How does a small protein hold on to a surface that is partly greasy and partly polar? The site considered here, on a phage gp6-like head-tail connector protein from Eubacteriales, mixes methionine, proline and aromatic rings with charged side chains and exposed backbone. Covering the nonpolar parts releases water, but any polar group buried along the way needs a new partner.

The target sequence is: MTSEQLTWITGEVMASLKLSDDKKSDVERCIRRIGTMVLIRCNREDIPKMLEPVIAQMAEDTLKEEMNLSGAGAVSSVTRGDTSITYRDDTALTQASSRLLKDYEPQLRRYKKMNLPK

The starting design, a 71-residue minibinder, is: GLSMKEKSNILLDFMDDFIKNKFGGKPSEKDYDTFMKAADKKIRELYPEKQVEYYKDAAEEMFLDRVKEAQ

Modelled complex:
């Protein structure tokens, strides 16, 4: 993923979720992780331009789910008695990433390199 | 209403099918104008005006990659 692609995708996610600039580094880290997963899933060394909005959508879904699970500032509707962790849980993010790849498989499959390897 | 995920799938399906049906799956550079006219029309059906140029650039990249793969 090029720096230009990362900048574009980060801007889209920040605008979509209406995040302040102090969240930018966290958003970029999420996008880099998702971008790496996409490269591996598609067996590619590059991110096609058409996948930039797909990665943005994947990052938005990941970050929305984390905000909803934490309940931190998004909605005051944490109505179950469970103690919520208000910071990112790397294990939950990894599991959410696995579901995310499944949800976006139709879009990613079209960019999968079939003529592999060596 | 269609979600952004559904719009992306519809556009990708359309472009793949167009290349397959119109160019036999082996497009060449001379097919560029024909493809881009069809892609432009489809993109305008799916996306607001402010996003059209972005998706046209993405469609162009996809087409040229498919031309390269066919060589």
């Amino acid at each position: 993923m090029t720096s230009e692609q990362l900048t574009w995708i980060t801007g889209e996610v920040m605008a979509s979720l209406k995040l302040s600039d102090d969240k930018k580094s966290d958003v970029e880290r999420c996008i880099r992780r998702i971008g790496t997963m996409v490269l591996i899933r598609c067996n590619r060394e590059d991110i096609p331009k058409m996948l930039e909005p797909v990665i943005a959508q994947m990052a938005e879904d990941t970050l929305k789910e984390e905000m909803n699970l934490s309940g931190a500032g998004a909605v005051s509707s944490v109505t179950r008695g469970d103690t919520s962790i208000t910071y990112r849980d790397d294990t939950a993010l990894t599991q959410a990433s696995s579901r995310l790849l499944k949800d976006y498989e139709p879009q990613l499959r079209r960019y999968k390199k079939m003529n592999l390897p060596k | 209403g269609l979600s952004m995920k559904e719009k992306s799938n519809i556009l990708l399906d359309f472009m793949d099918d167009f290349i397959k049906n119109k160019f036999g799956g082996k497009p060449s550079e001379k097919d560029y104008d024909t493809f881009m006219k069809a892609a432009d029309k489809k993109i305008r059906e799916l996306y607001p005006e402010k996003q059209v140029e972005y998706y046209k650039d993405a469609a162009e990249e996809m087409f040229l990659d498919r031309v390269k793969e066919a060589q």

All the structures here are predictions, and the effects on binding are judged from their computed scores, without measurement.

The binder's first helix lies against the target's Met50, Tyr104, Gln107, Arg110 and Tyr111, while its third meets the target's Trp8 and the stretch from Lys49 to Pro53. Each round makes substitutions in the binder and compares the result with the incumbent, the best design so far.

What happens with p.Ala59Lys? This third-helix alanine only grazes the target's Met50. The variant ranks worse, and the starting design stays. The complex cannot be modelled reliably, so it is only a guess that a long, charged side chain fits poorly here.

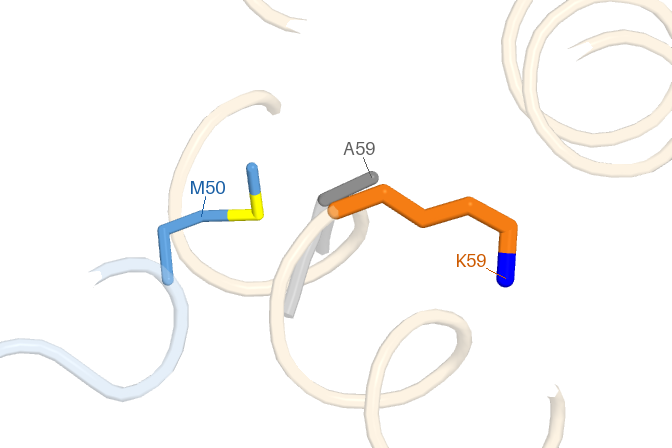
The substitution p.Ala59Lys near target Met50, with the old side chain gray, the new one orange and target residues blue. In every panel, a dashed line is a polar contact in that particular model; a bond that most other predictions lack is treated as absent in the text.

How does p.Tyr54Phe fare? The third-helix tyrosine rests against the target's Trp8, Lys49 and Pro53, and hydrogen-bonds to Glu52 and the Lys49 backbone. The substitution is predicted to improve binding greatly and is carried forward. Phenylalanine gives up those bonds but touches all the same residues, while binder Ser8 gains a hydrogen bond to target Gln107. The ring appears to matter more than the hydroxyl, though the contacts do not explain so large a gain.

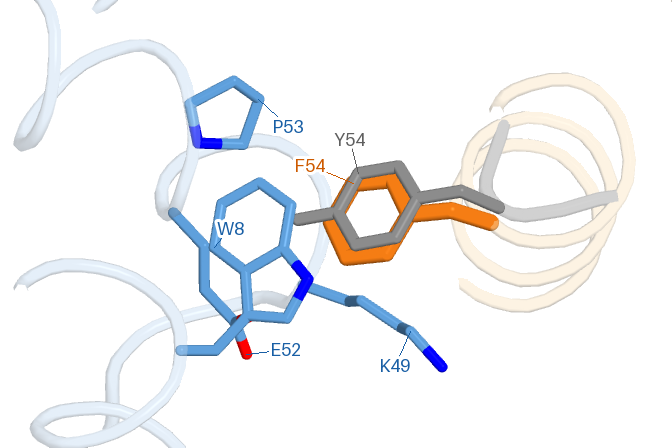
The substitution p.Tyr54Phe with target Trp8, Lys49, Glu52 and Pro53.

What does p.Leu12Met do? On the first helix, this leucine touches the target's Met50, Gln107, Arg110 and Tyr111. The variant ranks about level, so leucine stays. Methionine keeps those neighbors and its backbone hydrogen-bonds to Arg110, but the bond from binder Ser8 disappears. Either side chain seems able to cover this patch.

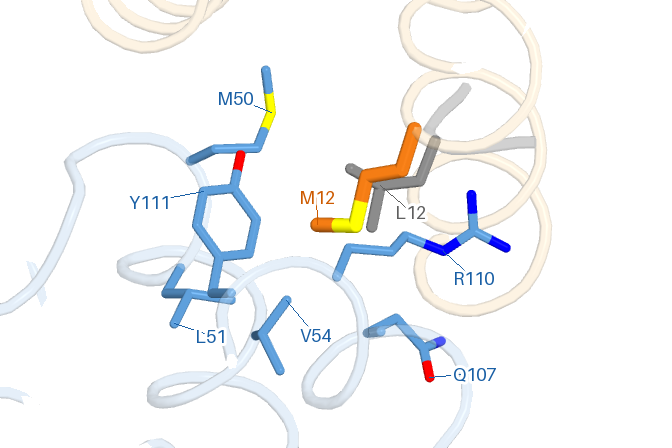
The substitution p.Leu12Met with target Met50, Leu51, Val54, Gln107, Arg110 and Tyr111.

What about p.Phe54Val together with p.Asp57Phe? The binder's Phe54 sits among target Trp8, Lys49, Glu52 and Pro53, and its Asp57 forms a salt bridge with Lys49. The pair is far inferior by the score and is dropped. No dependable complex emerges. Losing the ring, the charge or both could be responsible.

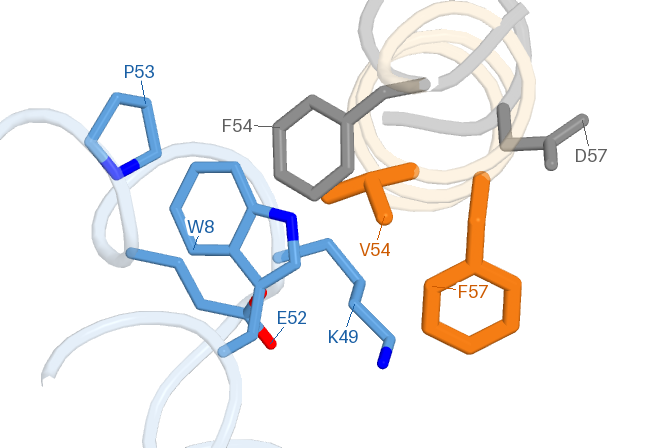
The substitutions p.Phe54Val and p.Asp57Phe with target Trp8, Lys49, Glu52 and Pro53.

How does the design respond to p.Leu11Tyr? This first-helix leucine leans on the target's Met50. The variant ranks better and becomes the incumbent. Tyrosine also meets Met50; elsewhere, binder Glu61 picks up target Pro48 and binder Asp16 loses its salt bridge to target Arg110. Aromatic rings often pair well with methionine, which may help in this setting.

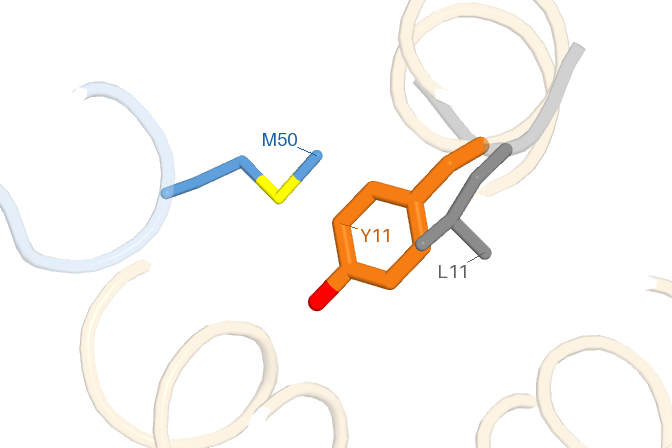
The substitution p.Leu11Tyr beside target Met50.

What follows from p.Lys5Phe? Near the start of the first helix, the lysine lies along target Tyr104, and its backbone hydrogen-bonds to Gln107. The change is predicted to impair binding severely, so lysine stays. Phenylalanine touches the target's Gln57, Tyr104 and Gln107 without that bond, and binder Met4 now reaches target Pro53. This polar edge may prefer a flexible, charged side chain to a rigid ring.

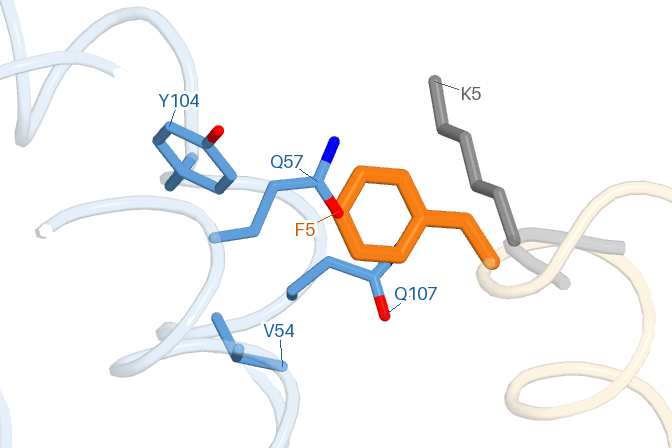
The substitution p.Lys5Phe with target Val54, Gln57, Tyr104 and Gln107, the old binder laid onto the new pose.

And p.Lys5Val combined with p.Tyr55Ile? Lys5 again starts beside target Tyr104 and Gln107, while the third-helix Tyr55 began the run against target Met50 and Pro53. This variant ranks far worse and is set aside, its placement on the target uncertain. Both new residues are shorter and branch close to the backbone, which can disfavor a helix, but neither can be singled out.

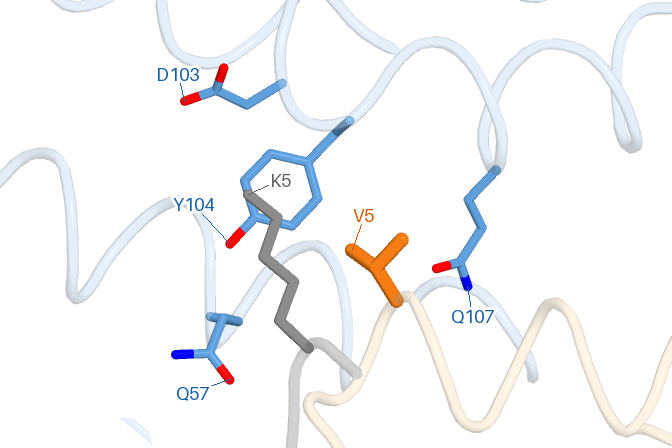
The substitution p.Lys5Val with target Gln57, Asp103, Tyr104 and Gln107.

What comes of p.Ser8Pro with p.Tyr11Trp? The binder's Ser8 just brushes the target's Met50, Val54 and Gln107, and Tyr11 rests on Met50. By the score, the result is far inferior, and the incumbent stands. There is no trustworthy structure to inspect. Proline disrupts helical hydrogen bonding and is a natural suspect, though the bulkier tryptophan could also contribute.

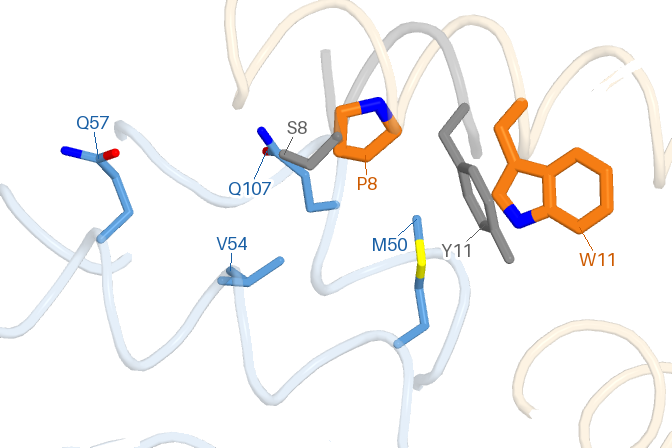
The substitutions p.Ser8Pro and p.Tyr11Trp with target Met50, Val54, Gln57 and Gln107.

How does p.Glu61Asp compare? From the third helix, the glutamate touches target Pro48 and hydrogen-bonds to the backbone of Lys49. The variant ranks far worse, and glutamate is kept. The model cannot settle on a binding arrangement. Aspartate has the same charge but is one carbon shorter, so reach may be what matters.

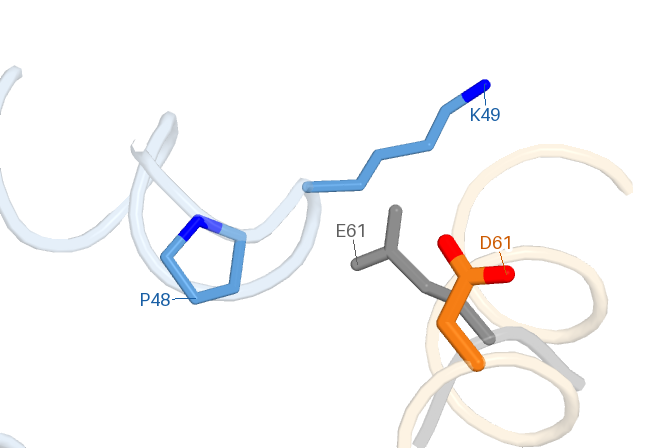
The substitution p.Glu61Asp with target Pro48 and Lys49.

What is the effect of p.Tyr11Asn? The tyrosine's partner is the target's Met50. Predicted binding is sharply impaired, so the substitution is discarded. Asparagine hardly reaches Met50, and binder Glu61 loses target Pro48, although the salt bridge from binder Asp16 to Arg110 returns. A small polar side chain probably leaves the methionine poorly covered.

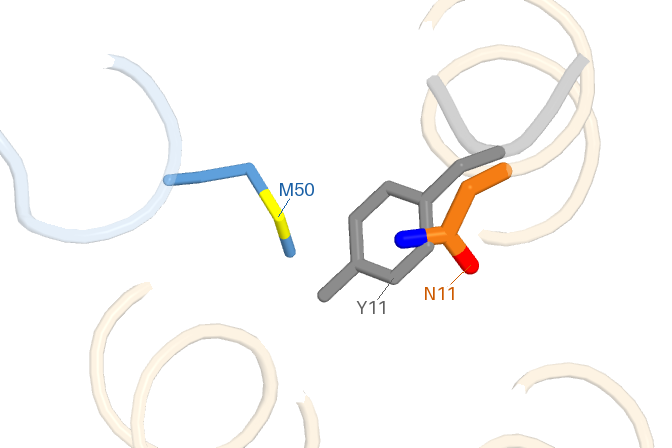
The substitution p.Tyr11Asn beside target Met50.

Where does p.Phe54His lead? The binder's phenylalanine contacts target Trp8, Lys49, Glu52 and Pro53. The histidine variant ranks far worse and is not retained. It yields no reliable complex, but its smaller, more polar ring plausibly makes a poor partner for tryptophan and proline.

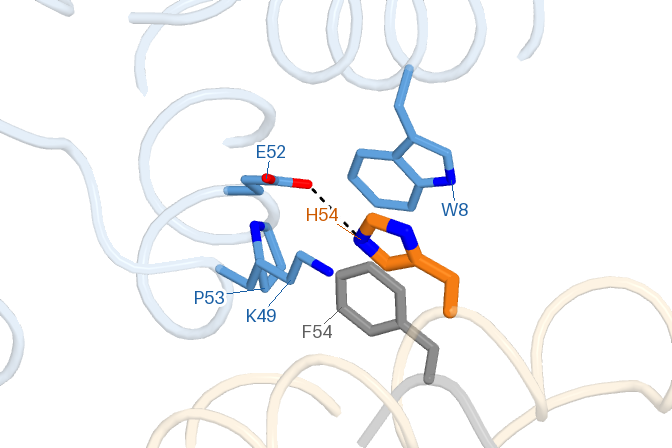
The substitution p.Phe54His with target Trp8, Lys49, Glu52 and Pro53.

What happens on making p.Asp16Gln? In the incumbent, this first-helix aspartate has only glancing contact with target Arg110. The variant is inferior by the score, so aspartate stays. Glutamine lies against Arg110 and hydrogen-bonds to it, so added contact is no guarantee of a better ranking. Perhaps a negative charge near the arginine is worth more.

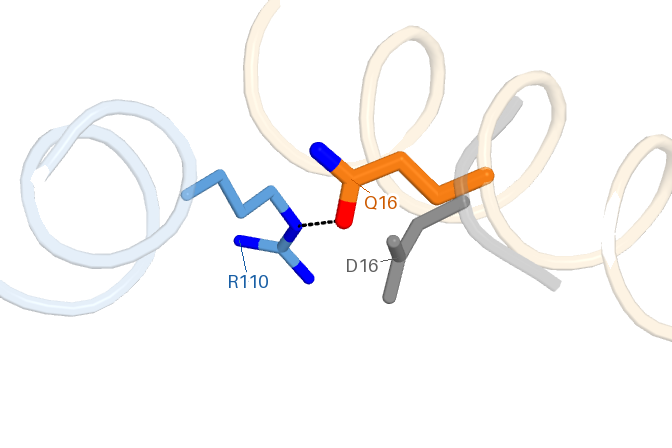
The substitution p.Asp16Gln beside target Arg110.

How does p.Ser8Phe turn out? The binder's serine sits at the fringe of target Met50, Val54 and Gln107. The change is predicted to improve binding and is adopted. The ring now meets those residues properly, along with target Leu51, Arg110 and Tyr111, apparently filling a largely nonpolar hollow. Binder Met4 and Lys5 gain contacts and Asp16 regains its salt bridge, while binder Leu12 gives up Met50 and Gln107, and Ala58 lets go of target Lys49.

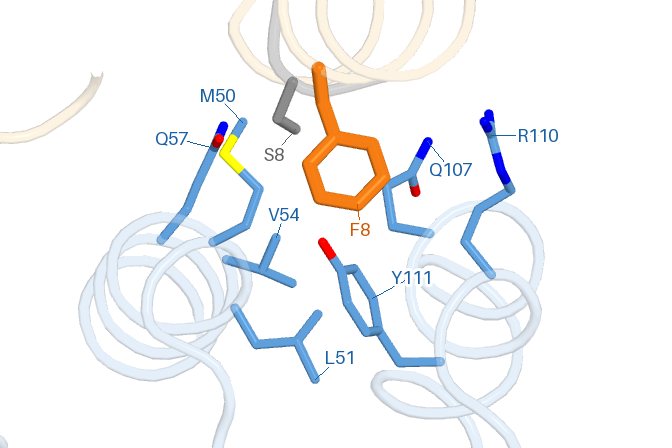
The substitution p.Ser8Phe with target Met50, Leu51, Val54, Gln57, Gln107, Arg110 and Tyr111.

What do p.Tyr11Leu and p.Leu12Phe do together? Tyr11 lies against target Met50, and Leu12 now touches target Arg110 and Tyr111. The pair ranks better, and both substitutions enter the incumbent. Each position keeps its partners, while binder Asn9 gains a hydrogen bond to Arg110, binder Met15 meets Met50, and Asp16 loses its salt bridge. The helix may sit a little differently, but the credit cannot be divided between the substitutions.

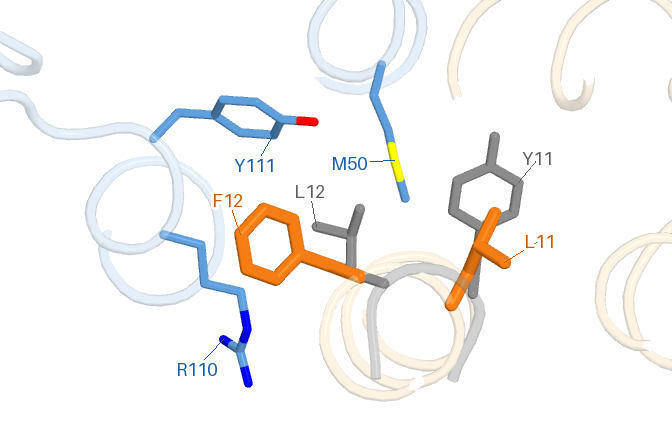
The substitutions p.Tyr11Leu and p.Leu12Phe with target Met50, Arg110 and Tyr111.

What about p.Phe8Glu? The binder's ring is surrounded by target Met50, Leu51, Val54, Gln107 and Tyr111. The variant ranks far worse, and phenylalanine remains. Glutamate touches only target Pro53, which binder Met4 also reaches, and binder Lys5 loses its hydrogen bond to the backbone of target Asp103. Burying a charge among nonpolar residues is costly, which probably pushes the helix out of place.

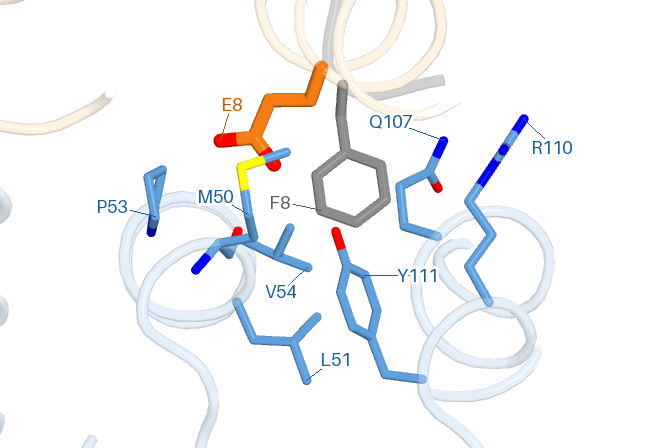
The substitution p.Phe8Glu with target Met50, Leu51, Pro53, Val54, Gln107, Arg110 and Tyr111.

How does p.Phe12Trp perform? The phenylalanine lies against the target's Arg110 and Tyr111. The score is essentially unchanged, and the incumbent holds. Tryptophan has the same partners, suggesting room for a larger ring but little to gain from one.

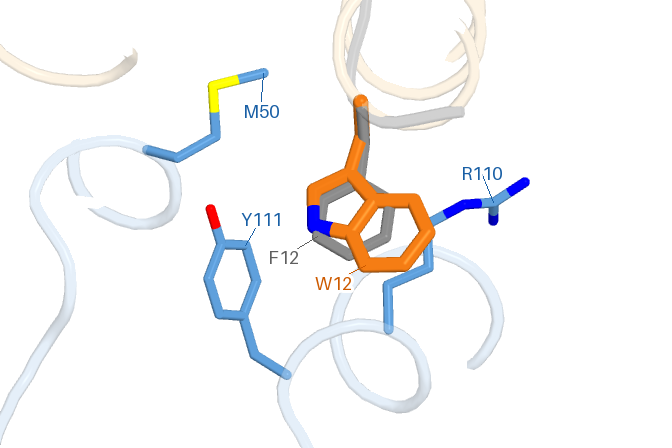
The substitution p.Phe12Trp with target Met50, Arg110 and Tyr111.

And p.Phe12Gln, at the same spot beside target Arg110 and Tyr111? The variant ranks about the same, so phenylalanine stays. Glutamine keeps both contacts and hydrogen-bonds to Tyr111. Binder Asp16 recovers its salt bridge and binder Met62 reaches Tyr111, while Asn9 releases Arg110. These exchanges may cancel out; the position does not seem to require a ring.

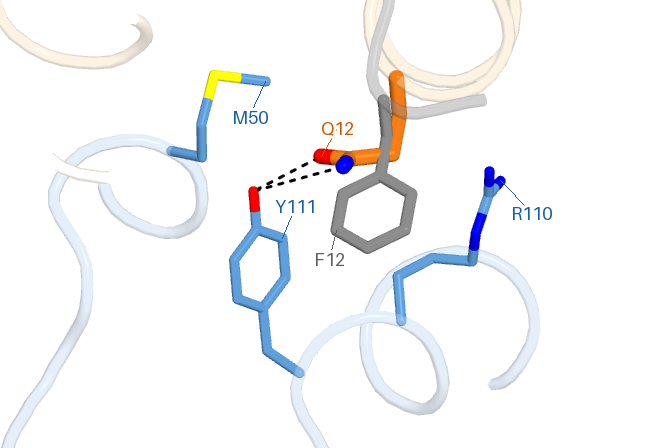
The substitution p.Phe12Gln with target Met50, Arg110 and Tyr111.

What does p.Lys5Arg bring? The lysine now hydrogen-bonds to the backbone of target Asp103 and lies along Tyr104 and Gln107. Predicted binding scarcely moves, and lysine is retained. Arginine preserves these interactions and adds a hydrogen bond from its own backbone to Gln107. Either long, positive side chain seems to suit this edge.

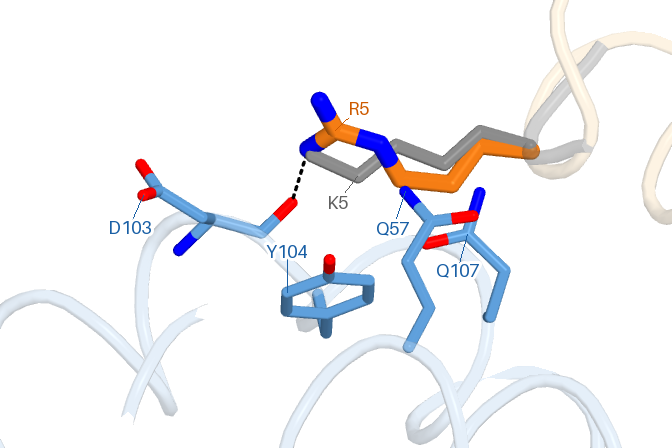
The substitution p.Lys5Arg with target Gln57, Asp103, Tyr104 and Gln107.

What happens with p.Phe54Tyr, which restores the starting residue? The phenylalanine still sits among target Trp8, Lys49, Glu52 and Pro53. The two designs rank about equally, and the incumbent stays. Tyrosine remakes its hydrogen bonds to Glu52 and the Lys49 backbone. The earlier advantage of phenylalanine thus appears to depend on the rest of the binder, rather than on the hydroxyl being inherently unwelcome.

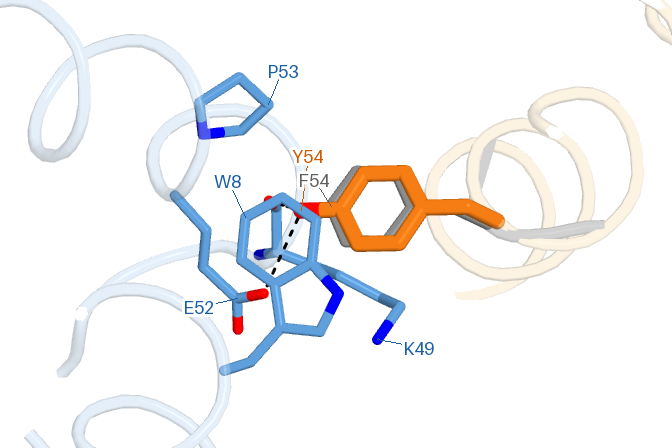
The substitution p.Phe54Tyr with target Trp8, Lys49, Glu52 and Pro53.

The best design overall carries p.Ser8Phe, p.Leu12Phe and p.Tyr54Phe, with position 11 back at leucine. It ranks far better than the start, and its interface is predicted with confidence.

Its sequence is: GLSMKEKFNILFDFMDDFIKNKFGGKPSEKDYDTFMKAADKKIRELYPEKQVEFYKDAAEEMFLDRVKEAQ

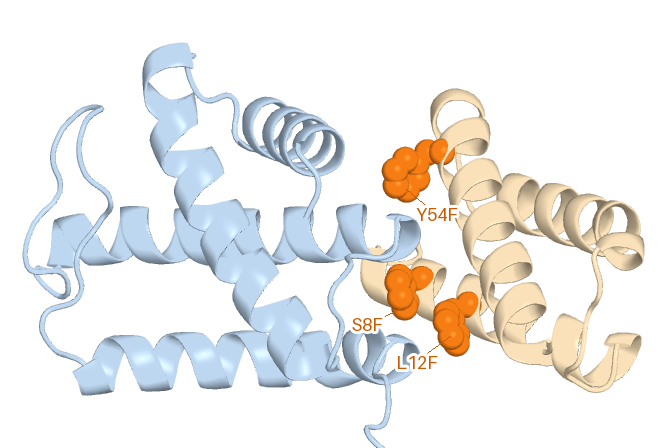
The final complex, with the target pale blue, the binder pale orange and the side chains that differ from the start as orange spheres.

For this target, the predictions favor an aromatic anchor on each contacting helix. Phenylalanine at binder position 8 fills the hollow lined by target Met50, Leu51, Val54 and Tyr111. Phenylalanine, or tyrosine in the final setting, serves at binder position 54 against target Trp8 and Pro53. Binder position 11 needs a sizable, mostly nonpolar side chain such as leucine or tyrosine over target Met50, while position 12 accepts several kinds.

Around those anchors, the predictions favor lysine or arginine at binder position 5, the full length of glutamate at 61 to reach the target's Lys49 backbone, and aspartate over glutamine at 16. The binder's Asn9 and Asp13 supply polar partners for target Arg110. The choices to avoid, by the same predictions, are glutamate at binder position 8, asparagine at 11, histidine at 54, phenylalanine at 5, lysine at 59 and aspartate at 61.